# Design review of an antibody Fv against the Pseudovibrio YdaS/YdaT antitoxin

Target, the YdaS/YdaT antitoxin: MLRVMTDAKQVLQSLGREAVKSALGVKQSAIYAAEGKGVFPAAWFDALDNMGASQGVSVPRTLFNWKHASEDGEERRDDTPL

Starting Fv: VH: EVQLQQSGPELVKPGASVKMSCKASGYTSNRYLIHWNKQSHGKSLEWIGYIFFGFGVAGYNHKFKGKATLTVDKSSSTAYMDVRTLTSEDSAVYYCGRHDYNYLGYWGQGTTLTVSS VL: DVLMTQTPLSLPVSLGDQASISCRSSQTFDVFILFDFLEWYLQKPGQSPKLLIYKASERASGVPDRFSGSGSGTDFTLKISRVEAEDLGVYYCFQRLIERSTFGGGTKLEIK

Predicted starting complex, target first:
């Protein structure tokens, strides 16, 4: 049975922060920022999911910031899809 | 069924290097992790390091940094370990072990390395 | 550095006895995650190790129910309710935390 991780800190501890950093090709500060926010960029999903599967753990989709079209107040004419 | 086939025994001189292999078969995904372990004759198992097969990202027990190098060849489903600057202390059986979503805890048969002066 | 201290080093038994093997981690942070990556292996003479228990208490496929694992904090236990001849060999605990994976020193289960 797969272990389902419950927060971003557990994911990083389980997968290894250095391993995640290397696999993603990101700076240490990006790893710290995701841990502090408690949520990963959606772009990281495929890599983190693969790394979890490689260790028999499940990384929940709820830990990712899917569909942030209106984040940070970009002016838009309209339309916010849901 | 998952199988890990390791390369055959090696007899080498001190100061040389050796590259041993661990070929996965029976499962074609690259979504797995390979651990490498050392066992000197009559001694406990000792963890060397790991490699994520899909990313080629490796990590090492600090005792083996600079001594062992882990790589993968995705096209042949084979993981490699290169052990350099061999001494008699490197004589051991070396095991690869596999973990992934569906196949936990599988081990190769071991590669015996003998470093003889 | 993480140490896994396994006791006893040798455990002589008669067939049919109950056996108990302990493993203690020197890990000092997030002991909850430690439970999730604690494994037990059996290595029979001349063979590769085989996984018995993962996540401290889950039996691997094909492992008889006379094997059970448990743990609390940094302390973990493997129990065998009735030892059979096929159970003889060296038992290892293994903490599979990817950046700090560590084997215990082993426990030889052998006939008195």
């Amino acid at each position: 049975m797969l272990r389902v991780m419950t927060d971003a800190k557990q994911v990083l501890q389980s997968l290894g922060r250095e391993a995640v950093k290397s696999a993603l090709g990101v700076k240490q500060s990006a790893i710290y920022a995701a841990e502090g926010k408690g949520v990963f960029p959606a772009a990281w999903f495929d890599a983190l999911d693969n790394m979890g599967a490689s260790q028999g753990v499940s990384v929940p989709r709820t830990l990712f910031n899917w569909k942030h079209a209106s984040e940070d107040g970009e002016e838009r004419r309209d339309d916010t899809p849901l | 069924e998952v199988q890990l086939q390791q390369s055959g025994p090696e007899l080498v001189k001190p100061g040389a290097s050796v590259k041993m292999s661990c070929k996965a078969s029976g499962y074609t995904s690259n979504r797995y992790l390979i651990h490498w372990n050392k066992q000197s004759h009559g001694k406990s198992l000792e963890w060397i390091g790991y490699i994520f097969f899909g990313f080629g990202v490796a990590g090492y027990n600090h005792k083996f940094k600079g001594k062992a190098t882990l790589t993968v060849d995705k096209s042949s489903s084979t993981a490699y370990m290169d052990v350099r600057t061999l001494t008699s202390e490197d004589s051991a059986v070396y095991y690869c072990g596999r973990h992934d979503y569906n196949y936990l805890g599988y081990w190769g048969q071991g590669t015996t390395l003998t470093v003889s002066s | 550095d993480v140490l896994m201290t396994q006791t006893p080093l040798s455990l002589p038994v008669s067939l049919g006895d109950q056996a108990s093997i302990s493993c203690r981690s020197s890990q000092t942070f997030d002991v909850f995650i430690l439970f999730d990556f604690l494994e037990w292996y059996l290595q029979k003479p001349g063979q590769s190790p085989k996984l018995l228990i993962y996540k401290a208490s889950e039996r691997a496929s094909g492992v008889p129910d006379r094997f059970s694992g448990s743990g609390s904090g940094t302390d973990f236990t493997l129990k065998i309710s009735r030892v059979e001849a096929e159970d003889l060999g060296v038992y290892y605990c293994f903490q599979r935390l990817i950046e700090r994976s560590t084997f215990g020193g082993g426990t030889k289960l052998e006939i008195k």

The site comprised the target's N-terminal loop, a mostly helical stretch from Lys9 to Ala23, and the Ala47–Gln55 helix with the loop after it. Binder residues are marked HC (heavy chain) or LC (light chain) and numbered sequentially along each chain; unmarked residues belong to the target. All structures and binding effects were computed, and none was tested experimentally. Each round edited the parent, the best design up to that point.

1. Following HC D100Q and LC F32G+F37H, the complex showed severely impaired predicted binding. In the parent, LC Phe32 lay against Arg3 and Gln10, and LC Phe37 against Ser14 and Val57. The variant could not be placed reliably. Losing both phenyl rings may have removed important packing, and the parent stayed.

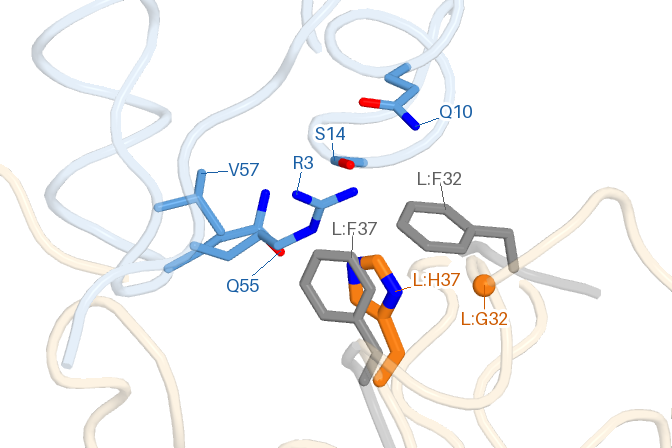
LC F37H+F32G overlaid on the parent's pose near Arg3, Gln10, Ser14 and Val57, with old side chains gray, new ones orange and target residues blue. Only one of the repeated predictions is pictured each time, with dashes for its possible hydrogen bonds; the discussion ignores those that don't recur across predictions.

2. The HC D100Y and LC K55L+E99Y swaps greatly compromised predicted affinity and were dropped. LC Glu99 had hydrogen-bonded to the backbone of Arg17 and Glu18, and LC Lys55 to that of Met1. No dependable pose emerged, so loss of these polar anchors was only a plausible cause.

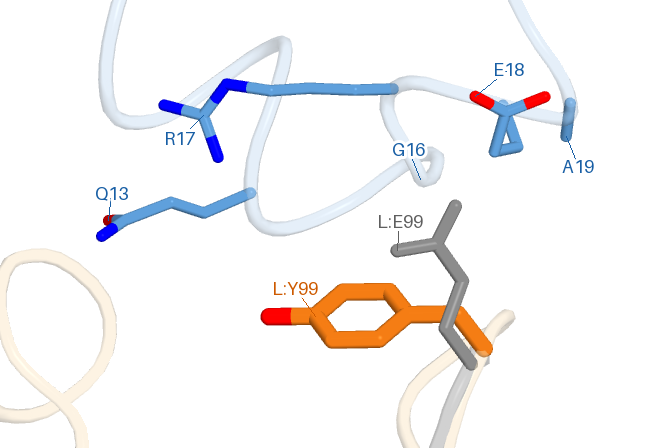
LC E99Y overlaid on the parent's pose beside Gly16, Arg17 and Glu18.

3. With HC Y50E+F55Q+Y101F and LC I33T applied, modeled binding was sharply reduced, and the parent stood. HC Phe55 had covered Ala23, Ala47, Asn50 and Met51, a largely nonpolar patch that glutamine probably suited poorly. The variant's placement was uncertain, and no swap could be singled out.

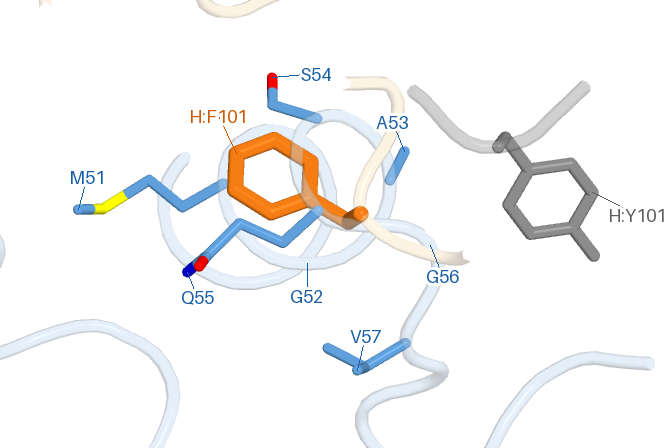
HC Y101F overlaid on the parent's pose along Met51 to Val57.

4. Following HC R31Y+F55L+V57Y, predicted binding was far weaker, and the swaps were discarded. HC Arg31 had formed a salt bridge with Asp49, while HC Val57 fitted against Ala19, Ser22 and Ala23. Tyrosine may have crowded that helix face, though no trustworthy pose was available to show it.

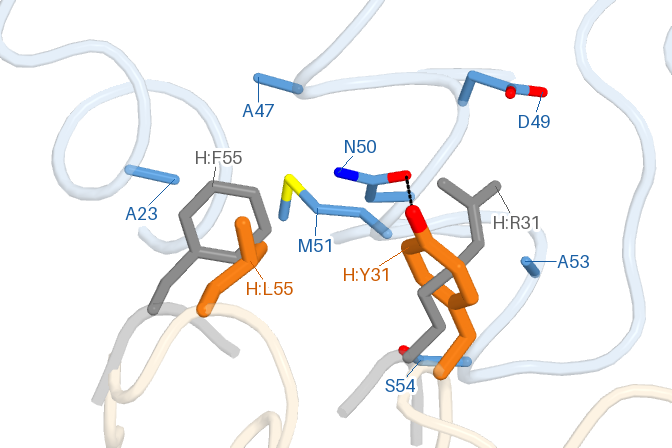
HC R31Y+F55L near Ala23, Asp49, Asn50 and Met51.

5. The HC Y32V+Y50F+D100P+Y101R swaps badly compromised computed affinity and were rejected. HC Tyr101 had touched Leu2 and paired backbone to backbone with Ala53. A neighboring proline could have distorted that loop, but the variant's binding geometry remained unresolved.

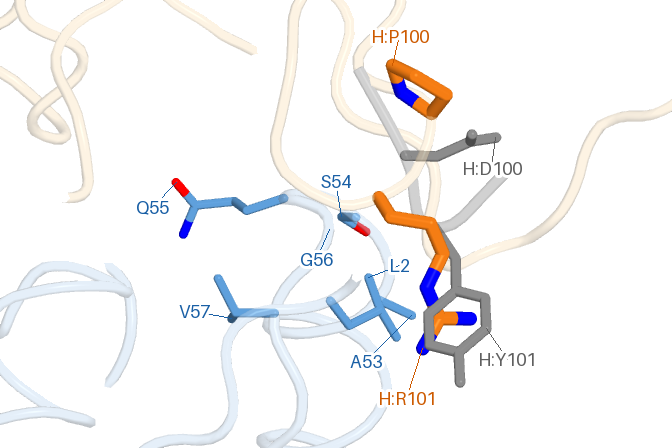
HC Y101R+D100P overlaid on the parent's pose near Leu2 and Ala53.

6. With HC L33T+Y101Q and LC I98G applied, predicted binding was enhanced, and this became the parent. LC Gly98 traded packing against Leu15 and Gln55 for a backbone hydrogen bond with Gln13, and HC Tyr50 gained a bond to the Leu15 backbone. Smaller side chains perhaps allowed a closer fit, outweighing the lost Ala53 hydrogen bond and Asp49 salt bridge.

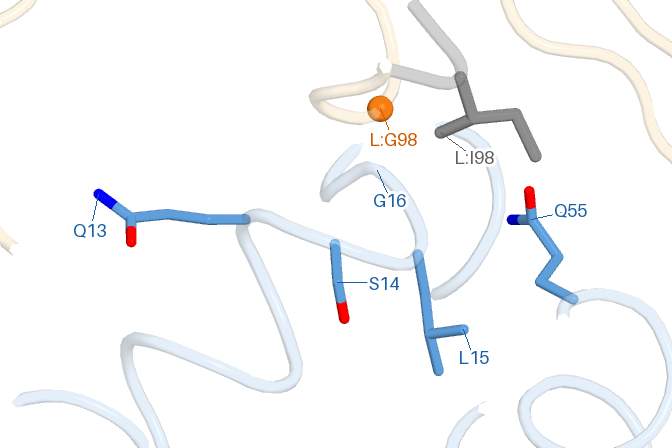
LC I98G beside Gln13, Leu15 and Gln55.

7. Following HC F52V+Q101I and LC K55Y, the modeled complex showed impaired binding, so the parent stayed. HC Phe52 had spanned Ala19, Met51, Ser54 and Gln55, a surface that valine hardly reached. That loss apparently outweighed new contacts from HC Ile101 to Leu2 and from LC Tyr55 to Arg3 and Gly56.

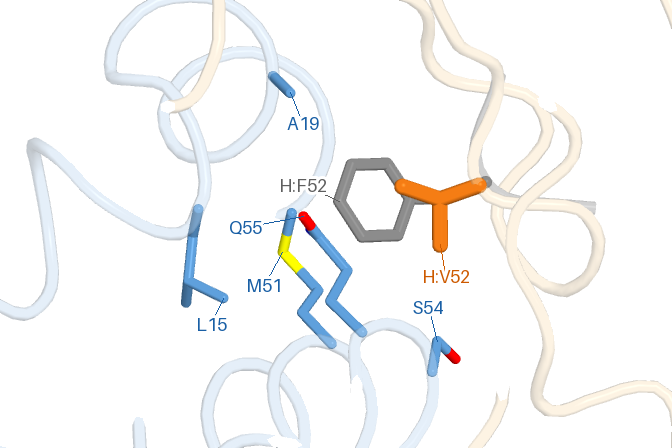
HC F52V among Ala19, Met51, Ser54 and Gln55.

8. The HC Y32T and LC L97F+E99D swaps compromised predicted affinity and were not kept. The first two changed little at their own positions. LC Glu99, however, had bonded to the backbone of Arg17, Glu18 and Ala19, whereas aspartate held no stable contact. One methylene shorter, it probably could not reach.

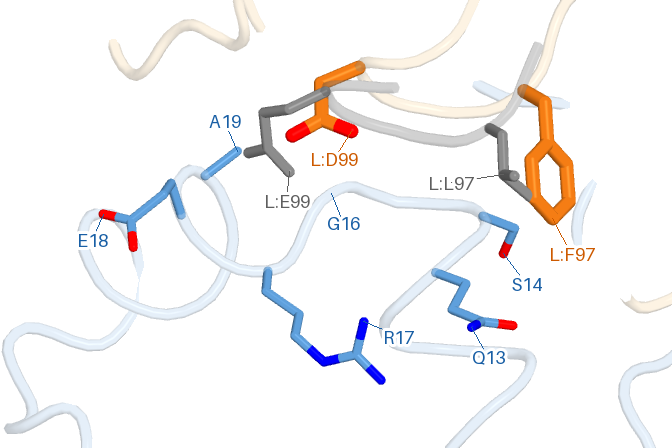
LC E99D+L97F near Gln13, Arg17, Glu18 and Ala19.

9. With HC R31F+F52L and LC F37W applied, expected binding was greatly reduced, and the parent remained. No reliable pose was found. Leucine may have underfilled the HC Phe52 site, or tryptophan overfilled the LC Phe37 site at Ser14 and Val57.

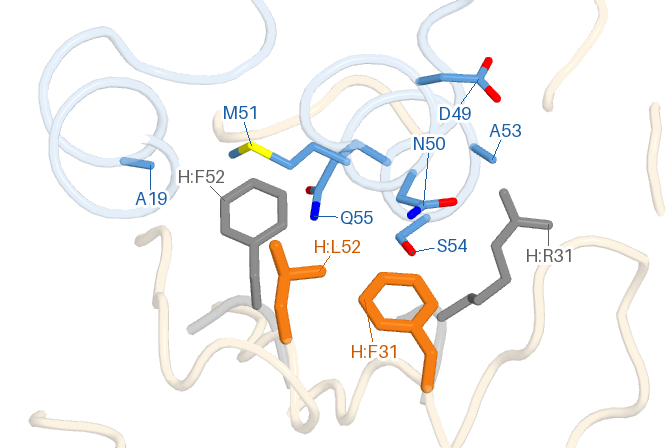
HC F52L+R31F near Ala19, Asn50, Met51 and Gln55.

10. Following HC T33I and LC G98M+E99D, computed binding was impaired, and the swaps were dropped. HC Ile33 added contact with Ser54, and LC Met98 lay against Leu15, Gly16 and Gln55. However, the backbone bonds to Gln13 and Leu15 disappeared, and LC Asp99 again disengaged. Extra packing seemed a poor substitute for those hydrogen bonds.

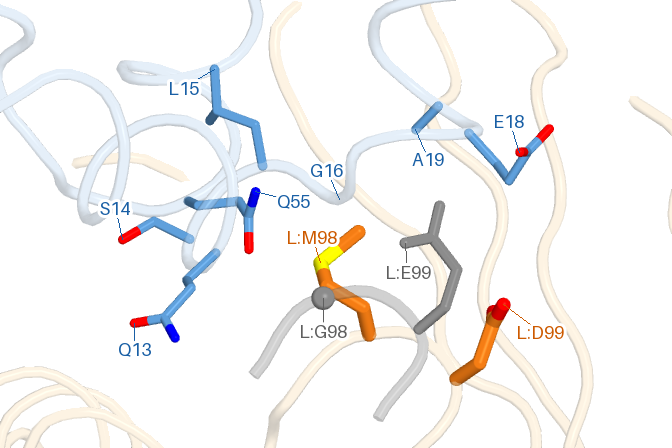
LC G98M+E99D beside Gln13, Leu15, Gly16 and Glu18.

11. The HC Y32E and LC I33K+D36S+K55R swaps severely compromised predicted affinity and were discarded. LC Ser36 gave up the salt bridge to Arg3, while LC Arg55, despite new hydrogen bonds, brought a positive charge close to that residue. Repulsion probably contributed, along with lost packing from LC Ile33 to Gln10 and the lost Gln13 backbone bond.

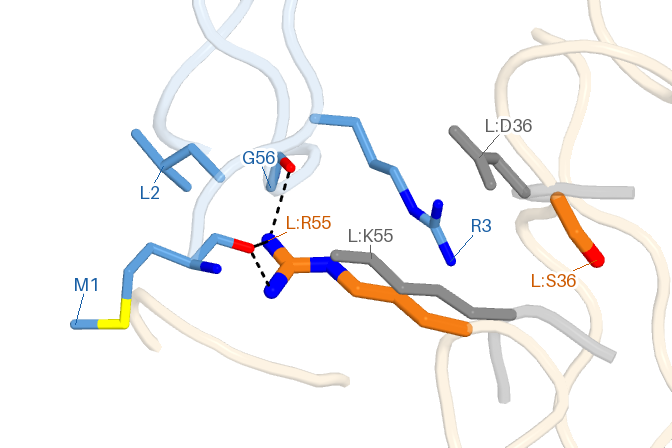
LC K55R+D36S near Met1, Leu2, Arg3 and Gly56.

12. With HC R31Y+Q101L and LC G98D applied, modeled binding was reduced, leaving the parent in place. HC Tyr31 bonded to Ser54 and HC Leu101 to Ala53. LC Asp98 lost the Gln13 bond, however, and LC Glu99 released Gly16 and Arg17. Adjacent carboxylates may have unsettled this loop.

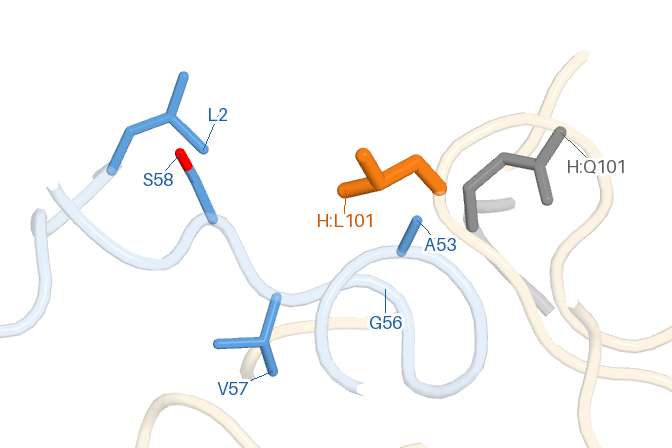
HC Q101L near Leu2, Ala53, Gly56 and Val57.

13. Following HC N102G and LC D36L+R96G, the complex showed improved predicted binding, and all three swaps were carried forward. LC Leu36 still lay against Arg3, with a backbone hydrogen bond replacing the salt bridge. The bond from LC Arg96 to Gln55 was lost, but LC Phe37 gained Arg3 and Met5, and LC Gln27 bonded to Gln13. The glycines possibly made room for the loops to settle.

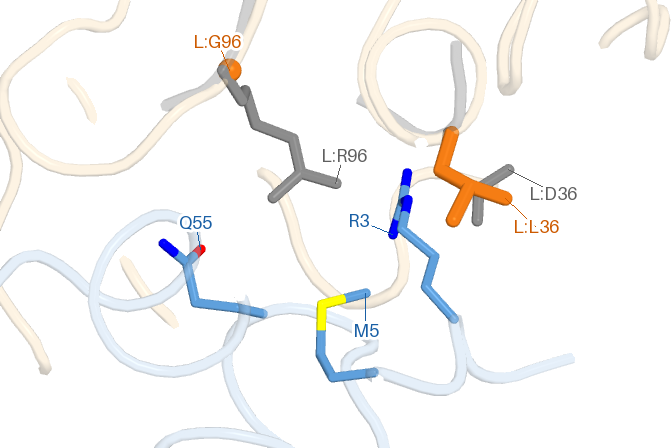
LC D36L+R96G near Arg3, Met5 and Gln55.

14. The HC R31K+H99N and LC F29E+I33L swaps boosted predicted affinity and produced the next parent. HC Asn99 hydrogen-bonded to Gln55, which histidine had only grazed. LC Glu29 turned packing against Lys9 into a salt bridge, and LC Leu33 reached Met5 and Gln13 as well as Gln10. Any of these could have helped, whereas HC Lys31 loosened the contact with Asn50.

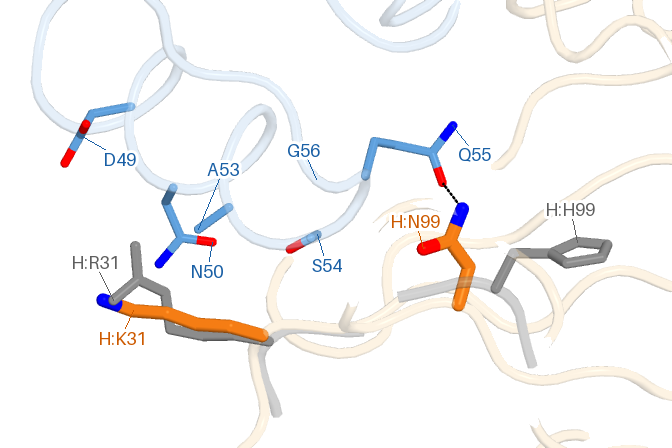
HC R31K+H99N beside Asn50, Ser54 and Gln55.

15. With HC F52Y+G102F and LC G98L applied, predicted binding was roughly maintained, and the parent was retained. HC Tyr52 preserved the ring's contacts and bonded to the Leu15 backbone, while HC Tyr50 lost its bond there. Replacing the glycines removed backbone bonds to Arg3 and Gln13, but LC Leu98 added packing against Leu15, Gly16 and Gln55. Gains and losses apparently canceled.

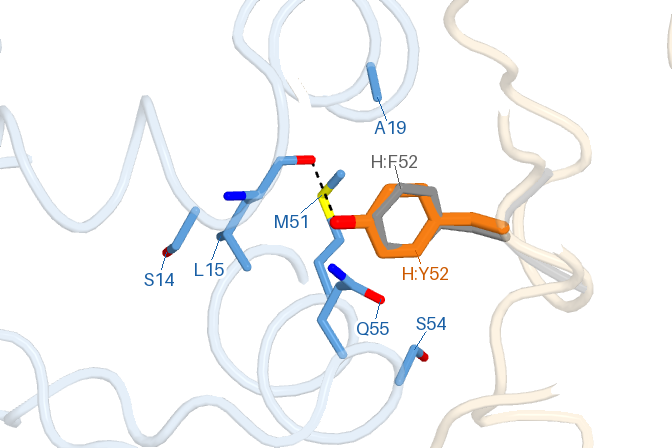
HC F52Y among Leu15, Ala19, Met51 and Gln55.

16. Following HC F55M+V57T and LC D30E, computed binding was impaired, and the swaps were rejected. HC Met55 touched the same residues as phenylalanine, HC Thr57 lost Ala19, and LC Glu30 left a negative charge near Asp7. LC Leu33 and LC Phe37 also shed contacts. Looser packing was a possible cause, but the contacts did not identify the swap responsible.

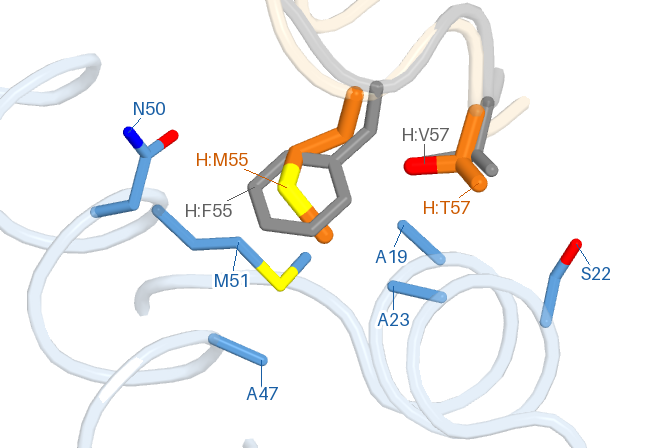
HC F55M+V57T near Ala19, Ala23, Ala47 and Met51.

The best design came from round 14 and was predicted to bind far better than the start. It carried HC R31K+L33T+H99N+Y101Q+N102G and LC F29E+I33L+D36L+R96G+I98G.

Final Fv: VH: EVQLQQSGPELVKPGASVKMSCKASGYTSNKYTIHWNKQSHGKSLEWIGYIFFGFGVAGYNHKFKGKATLTVDKSSSTAYMDVRTLTSEDSAVYYCGRNDQGYLGYWGQGTTLTVSS VL: DVLMTQTPLSLPVSLGDQASISCRSSQTEDVFLLFLFLEWYLQKPGQSPKLLIYKASERASGVPDRFSGSGSGTDFTLKISRVEAEDLGVYYCFQGLGERSTFGGGTKLEIK

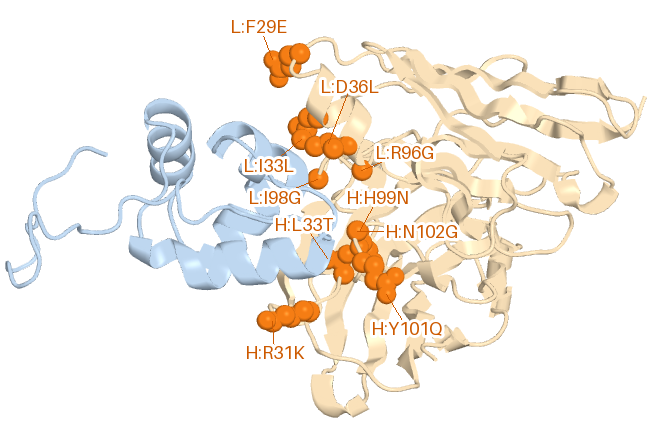
The final complex, with the target pale blue, the binder pale orange and side chains that differ from the start as orange spheres.

The predictions favored an aromatic and nonpolar core: HC Phe52 between Ala19 and Gln55, HC Phe55 over Ala23 and Met51, a compact HC Val57, and LC Phe37 against Arg3, Met5, Ser14 and Val57. Tyrosine appeared tolerable at HC 52, and leucines at LC 33 and LC 36 suited the target's N-terminal region.

Around that core, they favored polar groups with suitable reach: LC Glu99 for the Arg17–Ala19 backbone, LC Glu29 for Lys9, HC Tyr50 for the Leu15 backbone, and HC Thr33 and HC Asn99 for Gln55. Glycines at LC 96, LC 98 and HC 102 accompanied gains, although the last two were replaced in one variant without net cost.

They disfavored nonaromatic residues at HC 52 and HC 55, replacement of LC Phe37 or LC Glu99, and a more positive environment around Arg3. Every round combined several swaps, so each of these preferences remained an inference.